The target is a UPF0033 domain-containing protein from Candidatus Synechococcus spongiarum. The site in question spans a helix, the loop leading into it and a neighbouring beta strand.

Target sequence: MGLDLRGVPCPLNAVRCQLAFEKLTVGEGLRVTLDSGEPLESVVRQFLDAGQQVDVEINSEQDATVLVTRLSP

Starting antibody Fv: VH: EVQLVQSGAEVKKPGASVKVSCKASGYTFTDYDIHWVRQAPGQGLEWIGGISPGESFKYYRRKFQGRVTMTADTSTSTVYMELSSLRSEDTAVYYCARALYLSYDLSSALAYWGQGTLVTVSS VL: DVQVTQSPSSLSASVGDRVTITCRSSQSLVRSDGKKKLSWYLHKPGKAPQLLIYDASNRFSGVPDRFSGSGSGTDFTLTISSLQPEDFATYYCLQYWSLLRTFGQGTKVEIK

The two are predicted to dock like this:
């Protein structure tokens, strides 16, 4: 599942990520492109704090793509 | 006292891999990110990437994506950086550095540094 | 990517001189909380780099007060008010506005 949330401000980007994440089963991934800075960092923190696997590809100084893998129901 | 102690110098051939270790002490290992920075002969400092050891969260400069792997062993308070498919231009001193701020603040300066590890890649 | 360019690339100075090094970024390094994500490092051959200044103007613990940092937006300055013999080194700025870090190319400070 993939989302492009560039240009979406906090906290709406985090809410959209959470809604998409809730549709995943264990082992499935959510791929999200986000503006760098606070949008990226808040989403990364949200899923790390939830105990999920988070990987990041830094595309540029302006944006990155986050892969969240669901590890728990 | 915060200390970062790195593994010793390595000599490798092109195409090989190298794994450099960074053992941390004097603070709670899982609270702070560890970054890797290198300096090739005659060149400036180049940031490679970082790891949040408590969450196994890693982030790499795009140039190194696919060739670098950072891991952490919380039982030994040690971070590893492995660089694969080595080329002569990877010859450099490799440093680990601990973030100034706690891991939840990913936009941190680099406060404490290891002594450096010379990696030489020659045919 | 954010480019960070230091000026000058090198300089020669005498003990006691006031030295100024600049770092310019291709975009603002100020975050929404007002923090300025630029740090300064001293690096001598055979030694690890040392943090001098973080968040543009904060002196790191143990750093002598002859070192100061200033600037905002895209333009940042490291000043050494009175150069000492131990200050001959290469100085680097680092931007860390987000996850990506970029060092300036370095400024070598040499004794006359």
């Amino acid at each position: 599942m993939g989302l492009d949330l560039r240009g979406v401000p906090c906290p709406l980007n985090a809410v959209r990520c959470q809604l998409a994440f809730e549709k995943l089963t264990v082992g499935e991934g959510l791929r999200v492109t986000l503006d760098s800075g606070e949008p990226l960092e808040s989403v990364v923190r949200q899923f790390l704090d939830a105990g999920q696997q988070v990987d990041v590809e830094i595309n540029s100084e302006q944006d990155a793509t986050v892969l969240v893998t669901r590890l728990s129901p | 006292e915060v200390q970062l102690v790195q593994s010793g110098a390595e000599v490798k051939k092109p195409g090989a891999s190298v794994k450099v270790s960074c053992k941390a002490s004097g603070y709670t290992f899982t609270d702070y990110d560890i970054h890797w920075v290198r300096q090739a002969p005659g060149q400036g400092l180049e940031w490679i990437g970082g790891i949040s050891p408590g969450e196994s969260f890693k982030y790499y400069r795009r140039k190194f994506q696919g060739r670098v792997t950072m891991t952490a062993d919380t039982s030994t308070s040690t971070v590893y950086m492995e660089l694969s498919s080595l080329r002569s231009e990877d010859t450099a001193v490799y440093y680990c550095a601990r973030a100034l701020y706690l891991s939840y603040d990913l936009s941190s300066a680099l406060a404490y540094w290891g002594q450096g590890t010379l990696v030489t890649v020659s045919s | 990517d954010v480019q960070v360019t230091q000026s000058p690339s090198s300089l020669s100075a005498s003990v006691g001189d006031r030295v100024t090094i600049t770092c310019r970024s291709s975009q603002s390094l100020v975050r929404s909380d007002g923090k300025k994500k630029l740090s300064w490092y001293l690096h001598k051959p055979g030694k690890a780099p040392q943090l001098l200044i973080y968040d543009a103007s904060n002196r790191f613990s143990g750093v002598p007060d002859r070192f100061s940092g200033s600037g905002s937006g895209t333009d940042f300055t490291l000043t050494i008010s009175s150069l000492q013999p131990e200050d001959f080194a290469t100085y680097y700025c680092l931007q860390y506005w987000s996850l990506l870090r970029t060092f300036g190319q370095g400024t070598k400070v040499e004794i006359k």

Every effect described here reflects how a predicted interface is rated, so structures and outcomes alike are computed, not measured. Numbering runs sequentially along each chain rather than following an antibody scheme. Binder residues are marked VH or VL, and unmarked residues belong to the target.

The helix carries charged E38, E41, R45 and D49, while its L40, V44 and L48 form a hydrophobic patch with V54, V56 and I58 of the strand. At the start, VH F57 and VL L99 cover much of this patch, VL R31 forms a salt bridge with E41, and VH E55 forms another with R45.

## Variant 1: edits in three loops

VH Y104T/S107Y with VL D33H/L100K ranks worse than the starting design. In CDR-H3, VH Y107 adds a hydrogen bond to E41, and in CDR-L3, VL K100 keeps the leucine's packing while adding a salt bridge to E61. VH T104 and VL H33 make no lasting contact. Elsewhere, VH L106 leaves E41 and VL S32 loses its hydrogen bond to E38. These losses may outweigh the gains, though no single edit can be blamed.

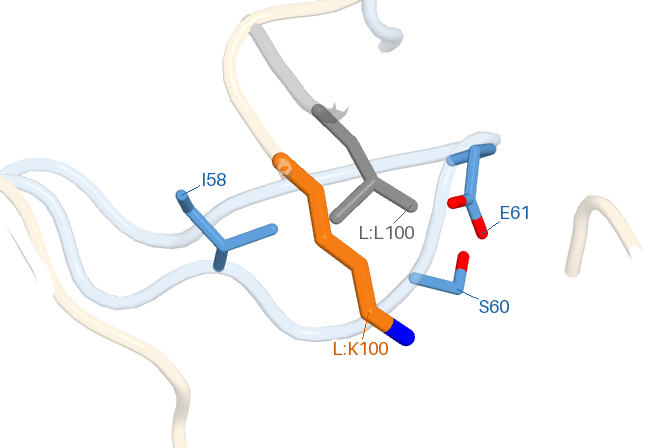
VL L100K near I58, S60 and E61, with the old side chain gray, the new one orange and target residues blue. Only one of the repeated predictions is pictured each time, with dashes for its possible hydrogen bonds; the text goes by what most predictions agree on, which may be fewer bonds.

## Variant 2: exchanging leucine and phenylalanine

Pairing VH F57L with VL L99F gives a design that ranks better. In CDR-H2, the smaller VH L57 keeps L48 and V54 but releases V44 and V56. From CDR-L3, VL F99 covers L40 and V56, as the leucine did, and also reaches V44 and I58. VH S56 gains a backbone hydrogen bond with V54. The patch seems to accept a ring more readily from the VL side, and both edits are carried forward.

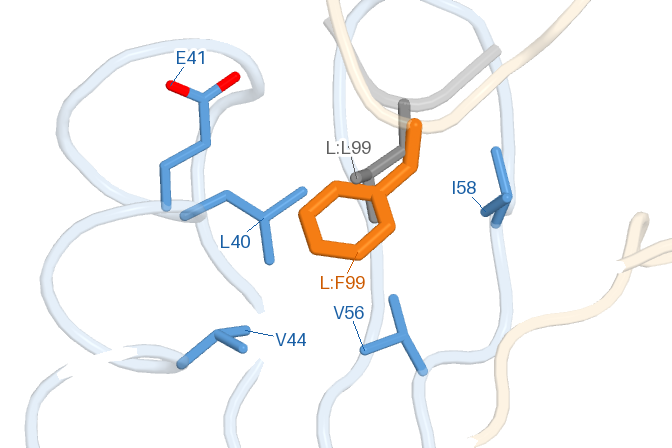
VL L99F among L40, E41, V44, V56 and I58.

## Variant 3: serine at VL 97

VL W97S ranks worse than the best design so far. This CDR-L3 tryptophan lies against G37, whereas serine makes no stable contact, and neighbouring VL S98 loses a hydrogen bond to E41. Glycine leaves the backbone exposed, which probably suits a broad, flat ring.

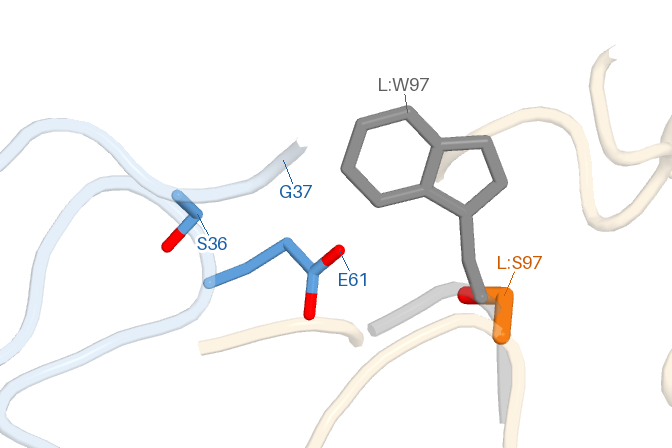
VL W97S with S36, G37 and E61.

## Variant 4: VH 57 and VL 31

With VH L57Y and VL R31N, the design ranks far worse. The tyrosine touches L48 and V54, just as the leucine does. In CDR-L1, however, the short, neutral asparagine only grazes E41, and the salt bridge disappears, along with the hydrogen bond from VL S98. Leaving E41 without these partners is a plausible cause, although the bulkier tyrosine may contribute.

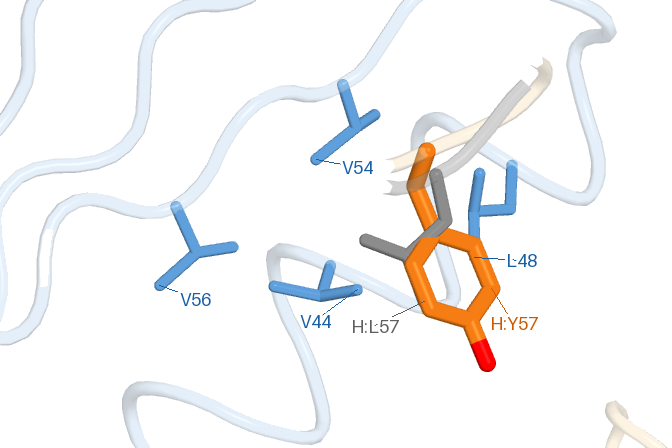
VH L57Y beside V44, L48, V54 and V56.

## Variant 5: arginine at VL 98

The single edit VL S98R ranks far worse. Serine in this CDR-L3 position hydrogen-bonds to E41, while arginine merely brushes S36 and E41. A positive charge near an acid does not guarantee a salt bridge, and this side chain is probably too long for the geometry.

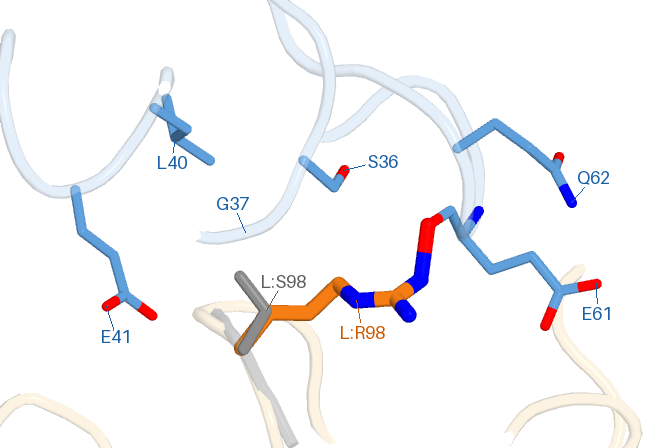
VL S98R with nearby S36, G37, L40 and E41.

## Variant 6: neighbours in CDR-L3

VL S98G/F99R also ranks far worse. Glycine has no hydroxyl to offer E41, and the arginine gives up the ring's packing against L40, V44, V56 and I58. VL R99 does form a salt bridge with E41, but VL R31 loses its own. The design apparently sacrifices hydrophobic contact only to exchange one charge partner for another.

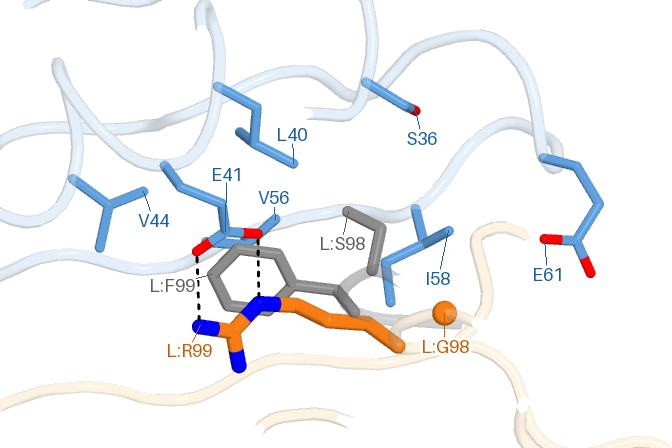
VL S98G/F99R with L40, E41, V44, V56 and I58.

## Variant 7: tryptophan at VH 58

After VH K58W, the design ranks worse. This CDR-H2 position pairs with V54 and V56 through backbone hydrogen bonds, which survive the edit, and the ring adds contact with Q53. The contacts do not explain the decline, though losing a positive charge near D55 might matter.

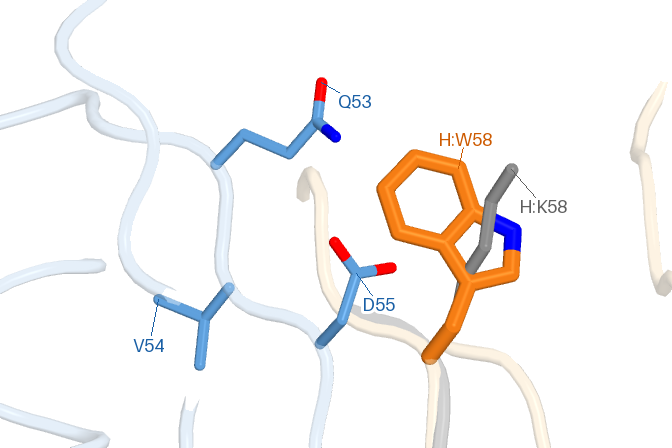
VH K58W alongside Q53, V54 and D55.

## Variant 8: phenylalanine at VH 57

VH L57F, which restores the starting residue, ranks worse. The ring regains V44 and V56 on top of L48 and V54, but VL F99 loses V56. This isolates half of variant 2: with VL F99 present, leucine is preferred at VH 57, perhaps because two rings compete for the same space.

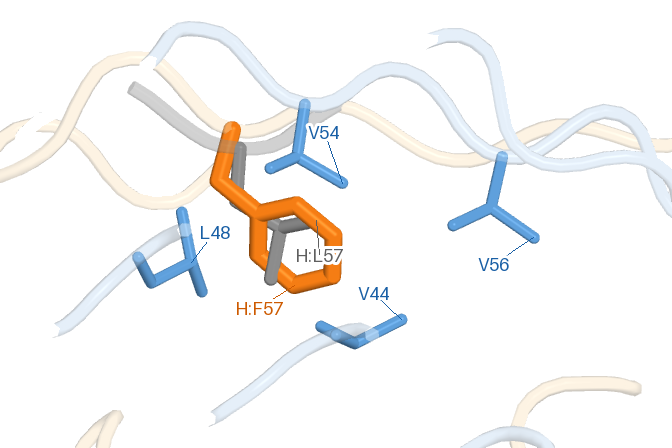
VH L57F facing V44, L48, V54 and V56.

## Variant 9: VH 59 and VL 100

Together, VH Y59F and VL L100Q rank far worse. Either ring at VH 59, in CDR-H2, rests on V56. The glutamine keeps contact with I58 but trades packing against E61 for a hydrogen bond to its backbone, and VL S98 loses its bond to E41. A polar residue may unsettle CDR-L3 here, but this variant cannot separate the two edits.

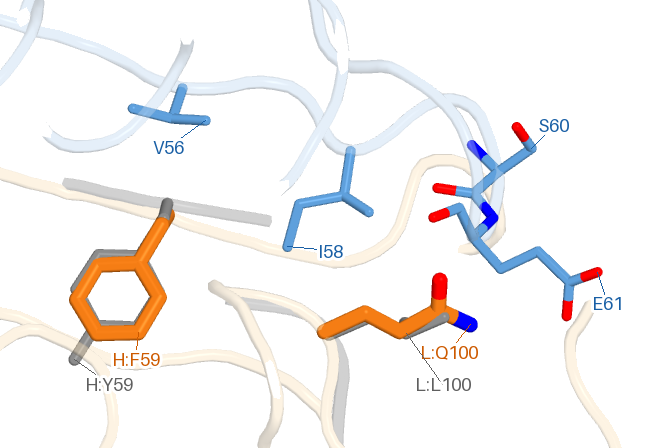
VL L100Q and VH Y59F with V56, I58, S60 and E61.

## Variant 10: phenylalanine at VH 106

On its own, VH L106F ranks better. In the best design so far, this CDR-H3 leucine has no consistent contact with the target. Phenylalanine reaches E41, V44 and R45, and the backbone of VH Y104 gains a hydrogen bond to R45. Charged side chains have nonpolar stems, and the ring likely benefits from lying across these and the valine. The edit is kept.

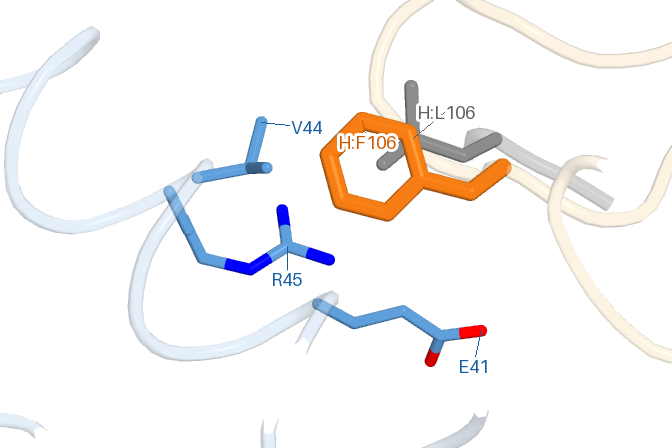
VH L106F next to E41, V44 and R45.

## Variant 11: edits in four loops

The combination of VH S56N/F106Y and VL R31G/W97F ranks far worse. VH N56 preserves the backbone pairing with V54, while VH Y106 touches E41 and hydrogen-bonds to R45 but no longer covers V44. The clearer losses are in VL, where glycine removes the salt bridge to E41 and the smaller ring leaves S36 and G37. These echo variants 3 and 4 and probably contribute.

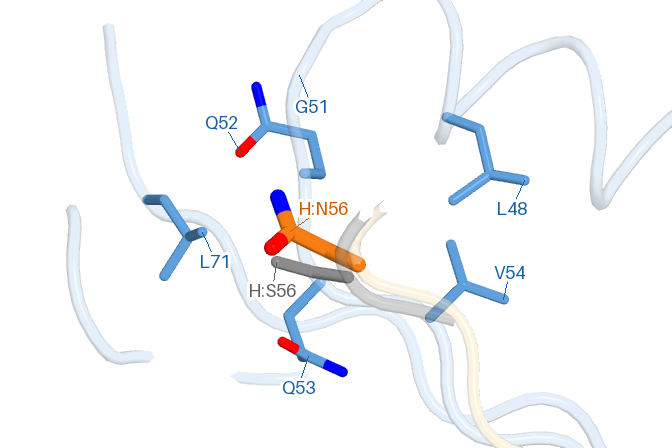
VH S56N near Q52, Q53 and V54.

## Variant 12: two charge reversals

VH K58E with VL R31E ranks far worse. VH E58 retains the backbone bonds to V54 and V56 but puts a negative charge beside D55. VL E31 replaces the salt bridge to E41 with another pair of like charges. Repulsion at one or both acids is the likely explanation.

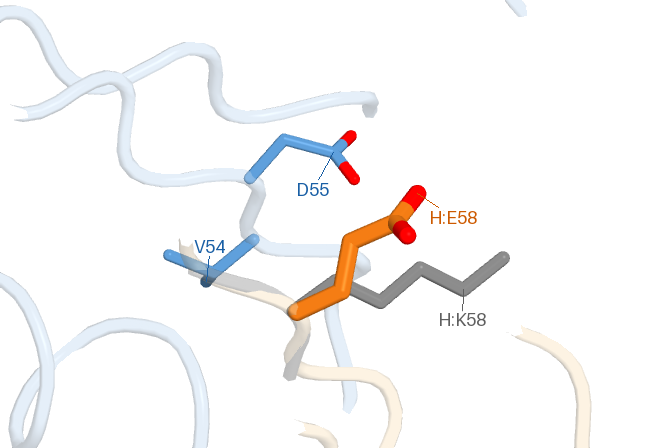
VH K58E beside V54 and D55.

## Variant 13: histidine at VL 99

A design carrying VL F99H ranks far worse. Histidine keeps L40 but abandons E41, V44 and I58, instead touching A64 and hydrogen-bonding to the backbone of S60. CDR-H3 also loses contacts with R45. A smaller, polar ring seems a poor substitute for phenylalanine on this hydrophobic patch.

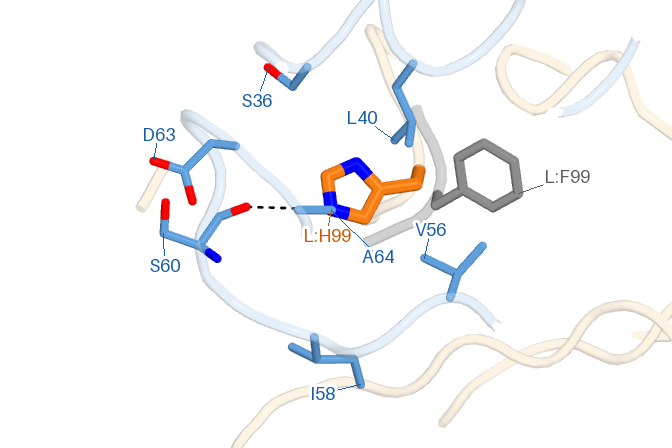
VL F99H with L40, I58, S60 and A64.

## Variant 14: two edits in CDR-H2

VH S56N/K58T ranks worse. Both positions keep their backbone pairing with the strand, and the threonine adds a hydrogen bond to D55. However, framework residues VH Y60 and VH R62 lose contact with E57, and VH E55 comes close to the like-charged D49. Small shifts along this segment may cost more than the new bond returns.

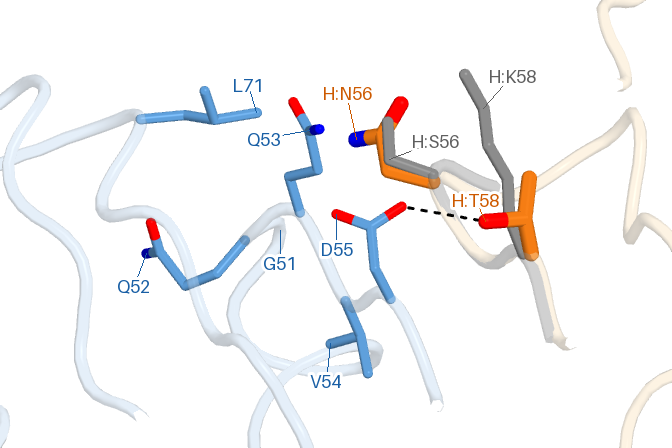
VH S56N/K58T along Q53, V54 and D55.

## Variant 15: CDR-H2, CDR-H3 and CDR-L1

VH Y59F/Y104R/F106Y with VL Q27H ranks better. VH R104 keeps the tyrosine's contact with L48 and its backbone hydrogen bond to R45, and adds a salt bridge to D49. The other edits change little: VH F59 still rests on V56, VH Y106 covers E41, V44 and R45, and VL H27 only skims E61, as the glutamine did.

The salt bridge is the most plausible source of the gain, though no variant isolates it. VH Y59F and VH F106Y each appeared earlier in a variant that ranks far worse, which shows why a group's outcome cannot be assigned to each member. All four edits are carried forward.

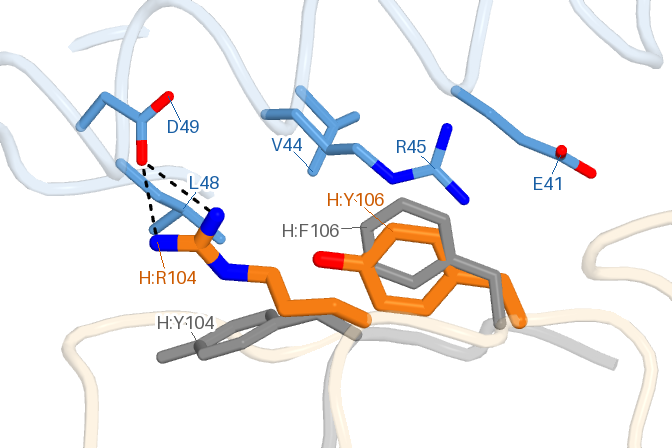
VH Y104R/F106Y with E41, V44, R45, L48 and D49.

## Variant 16: three rings and an arginine

With VH F59R/Y106N and VL R31K/F99W, the result ranks far worse. VH R59 still touches V56, and VL W99 extends the ring's contacts to V56 while hydrogen-bonding to E41. But VH N106 loses the helix, VH R104 loses R45 and L48, and VL K31 makes neither of the arginine's salt bridges, to E38 and E41. These losses probably dominate, and they suggest that VL 31 needs arginine's reach and shape as well as its charge.

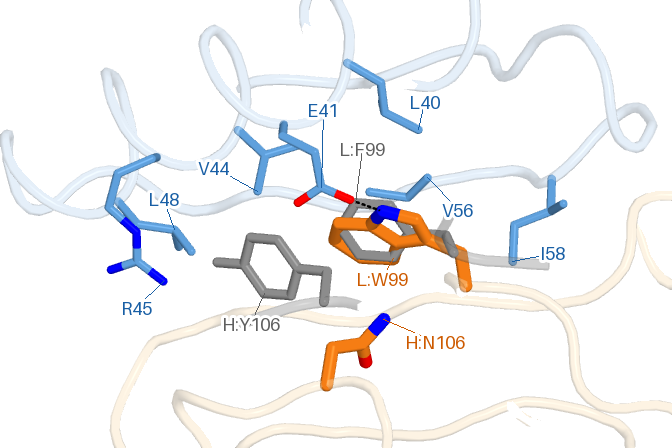
VL F99W and VH Y106N with L40, E41, V44, R45, V56 and I58.

## Variant 17: CDR-H2, CDR-L1 and CDR-L3

VH S56I with VL H27Y/W97T/S98H ranks worse than the best design so far. The isoleucine keeps the serine's contacts with Q53 and V54, and VL Y27 loses only a marginal contact with E61. VL H98 takes over the packing against S36 and G37 that VL T97 gives up, but lacks the serine's hydrogen bonds to G37 and E41. Packing alone apparently does not replace the tryptophan and serine pair.

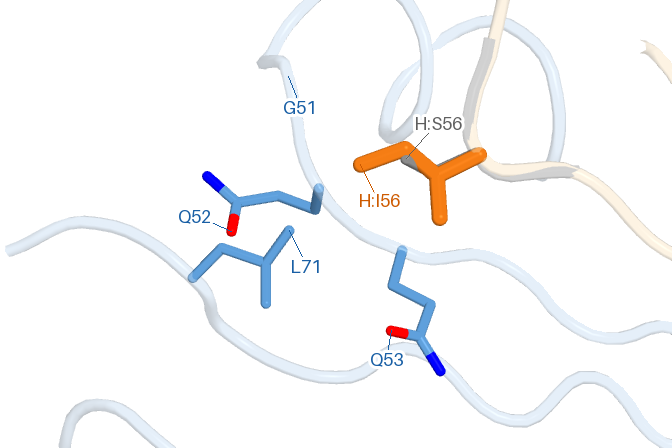
VH S56I near G51, Q52, Q53 and L71.

## The resulting design

The best design overall is variant 15, which ranks far better than the start and has a confidently predicted interface. It differs from the start by VH F57L/Y59F/Y104R/L106Y and VL Q27H/L99F.

Final sequence: VH: EVQLVQSGAEVKKPGASVKVSCKASGYTFTDYDIHWVRQAPGQGLEWIGGISPGESLKFYRRKFQGRVTMTADTSTSTVYMELSSLRSEDTAVYYCARALYLSRDYSSALAYWGQGTLVTVSS VL: DVQVTQSPSSLSASVGDRVTITCRSSHSLVRSDGKKKLSWYLHKPGKAPQLLIYDASNRFSGVPDRFSGSGSGTDFTLTISSLQPEDFATYYCLQYWSFLRTFGQGTKVEIK

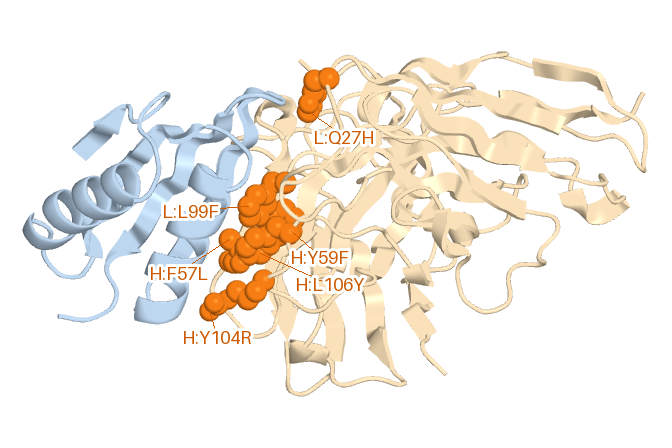
The whole final complex, with the target pale blue, the binder pale orange and side chains that differ from the start as orange spheres.

## What this target wants

The predictions favor a binder that covers the hydrophobic patch between helix and strand, with phenylalanine at VL 99, leucine rather than another ring at VH 57, and leucine at VL 100 against I58. Alongside, VH S56, VH K58, VH Y60 and VH R62 pair their backbone with the strand from V54 to I58.

On the helix, they favor an aromatic ring at VH 106, arginine at VL 31 for E38 and E41, serine at VL 98 for E41 and, less certainly, arginine at VH 104 for D49. Tryptophan at VL 97 suits the loop at S36 and G37.

The predictions argue against polar or charged residues at VL 99, a small side chain at VL 97, a large one at VL 98, and acids facing E41 or D55. A new polar contact is expected to help most when it leaves the existing packing and the partners of E41 in place.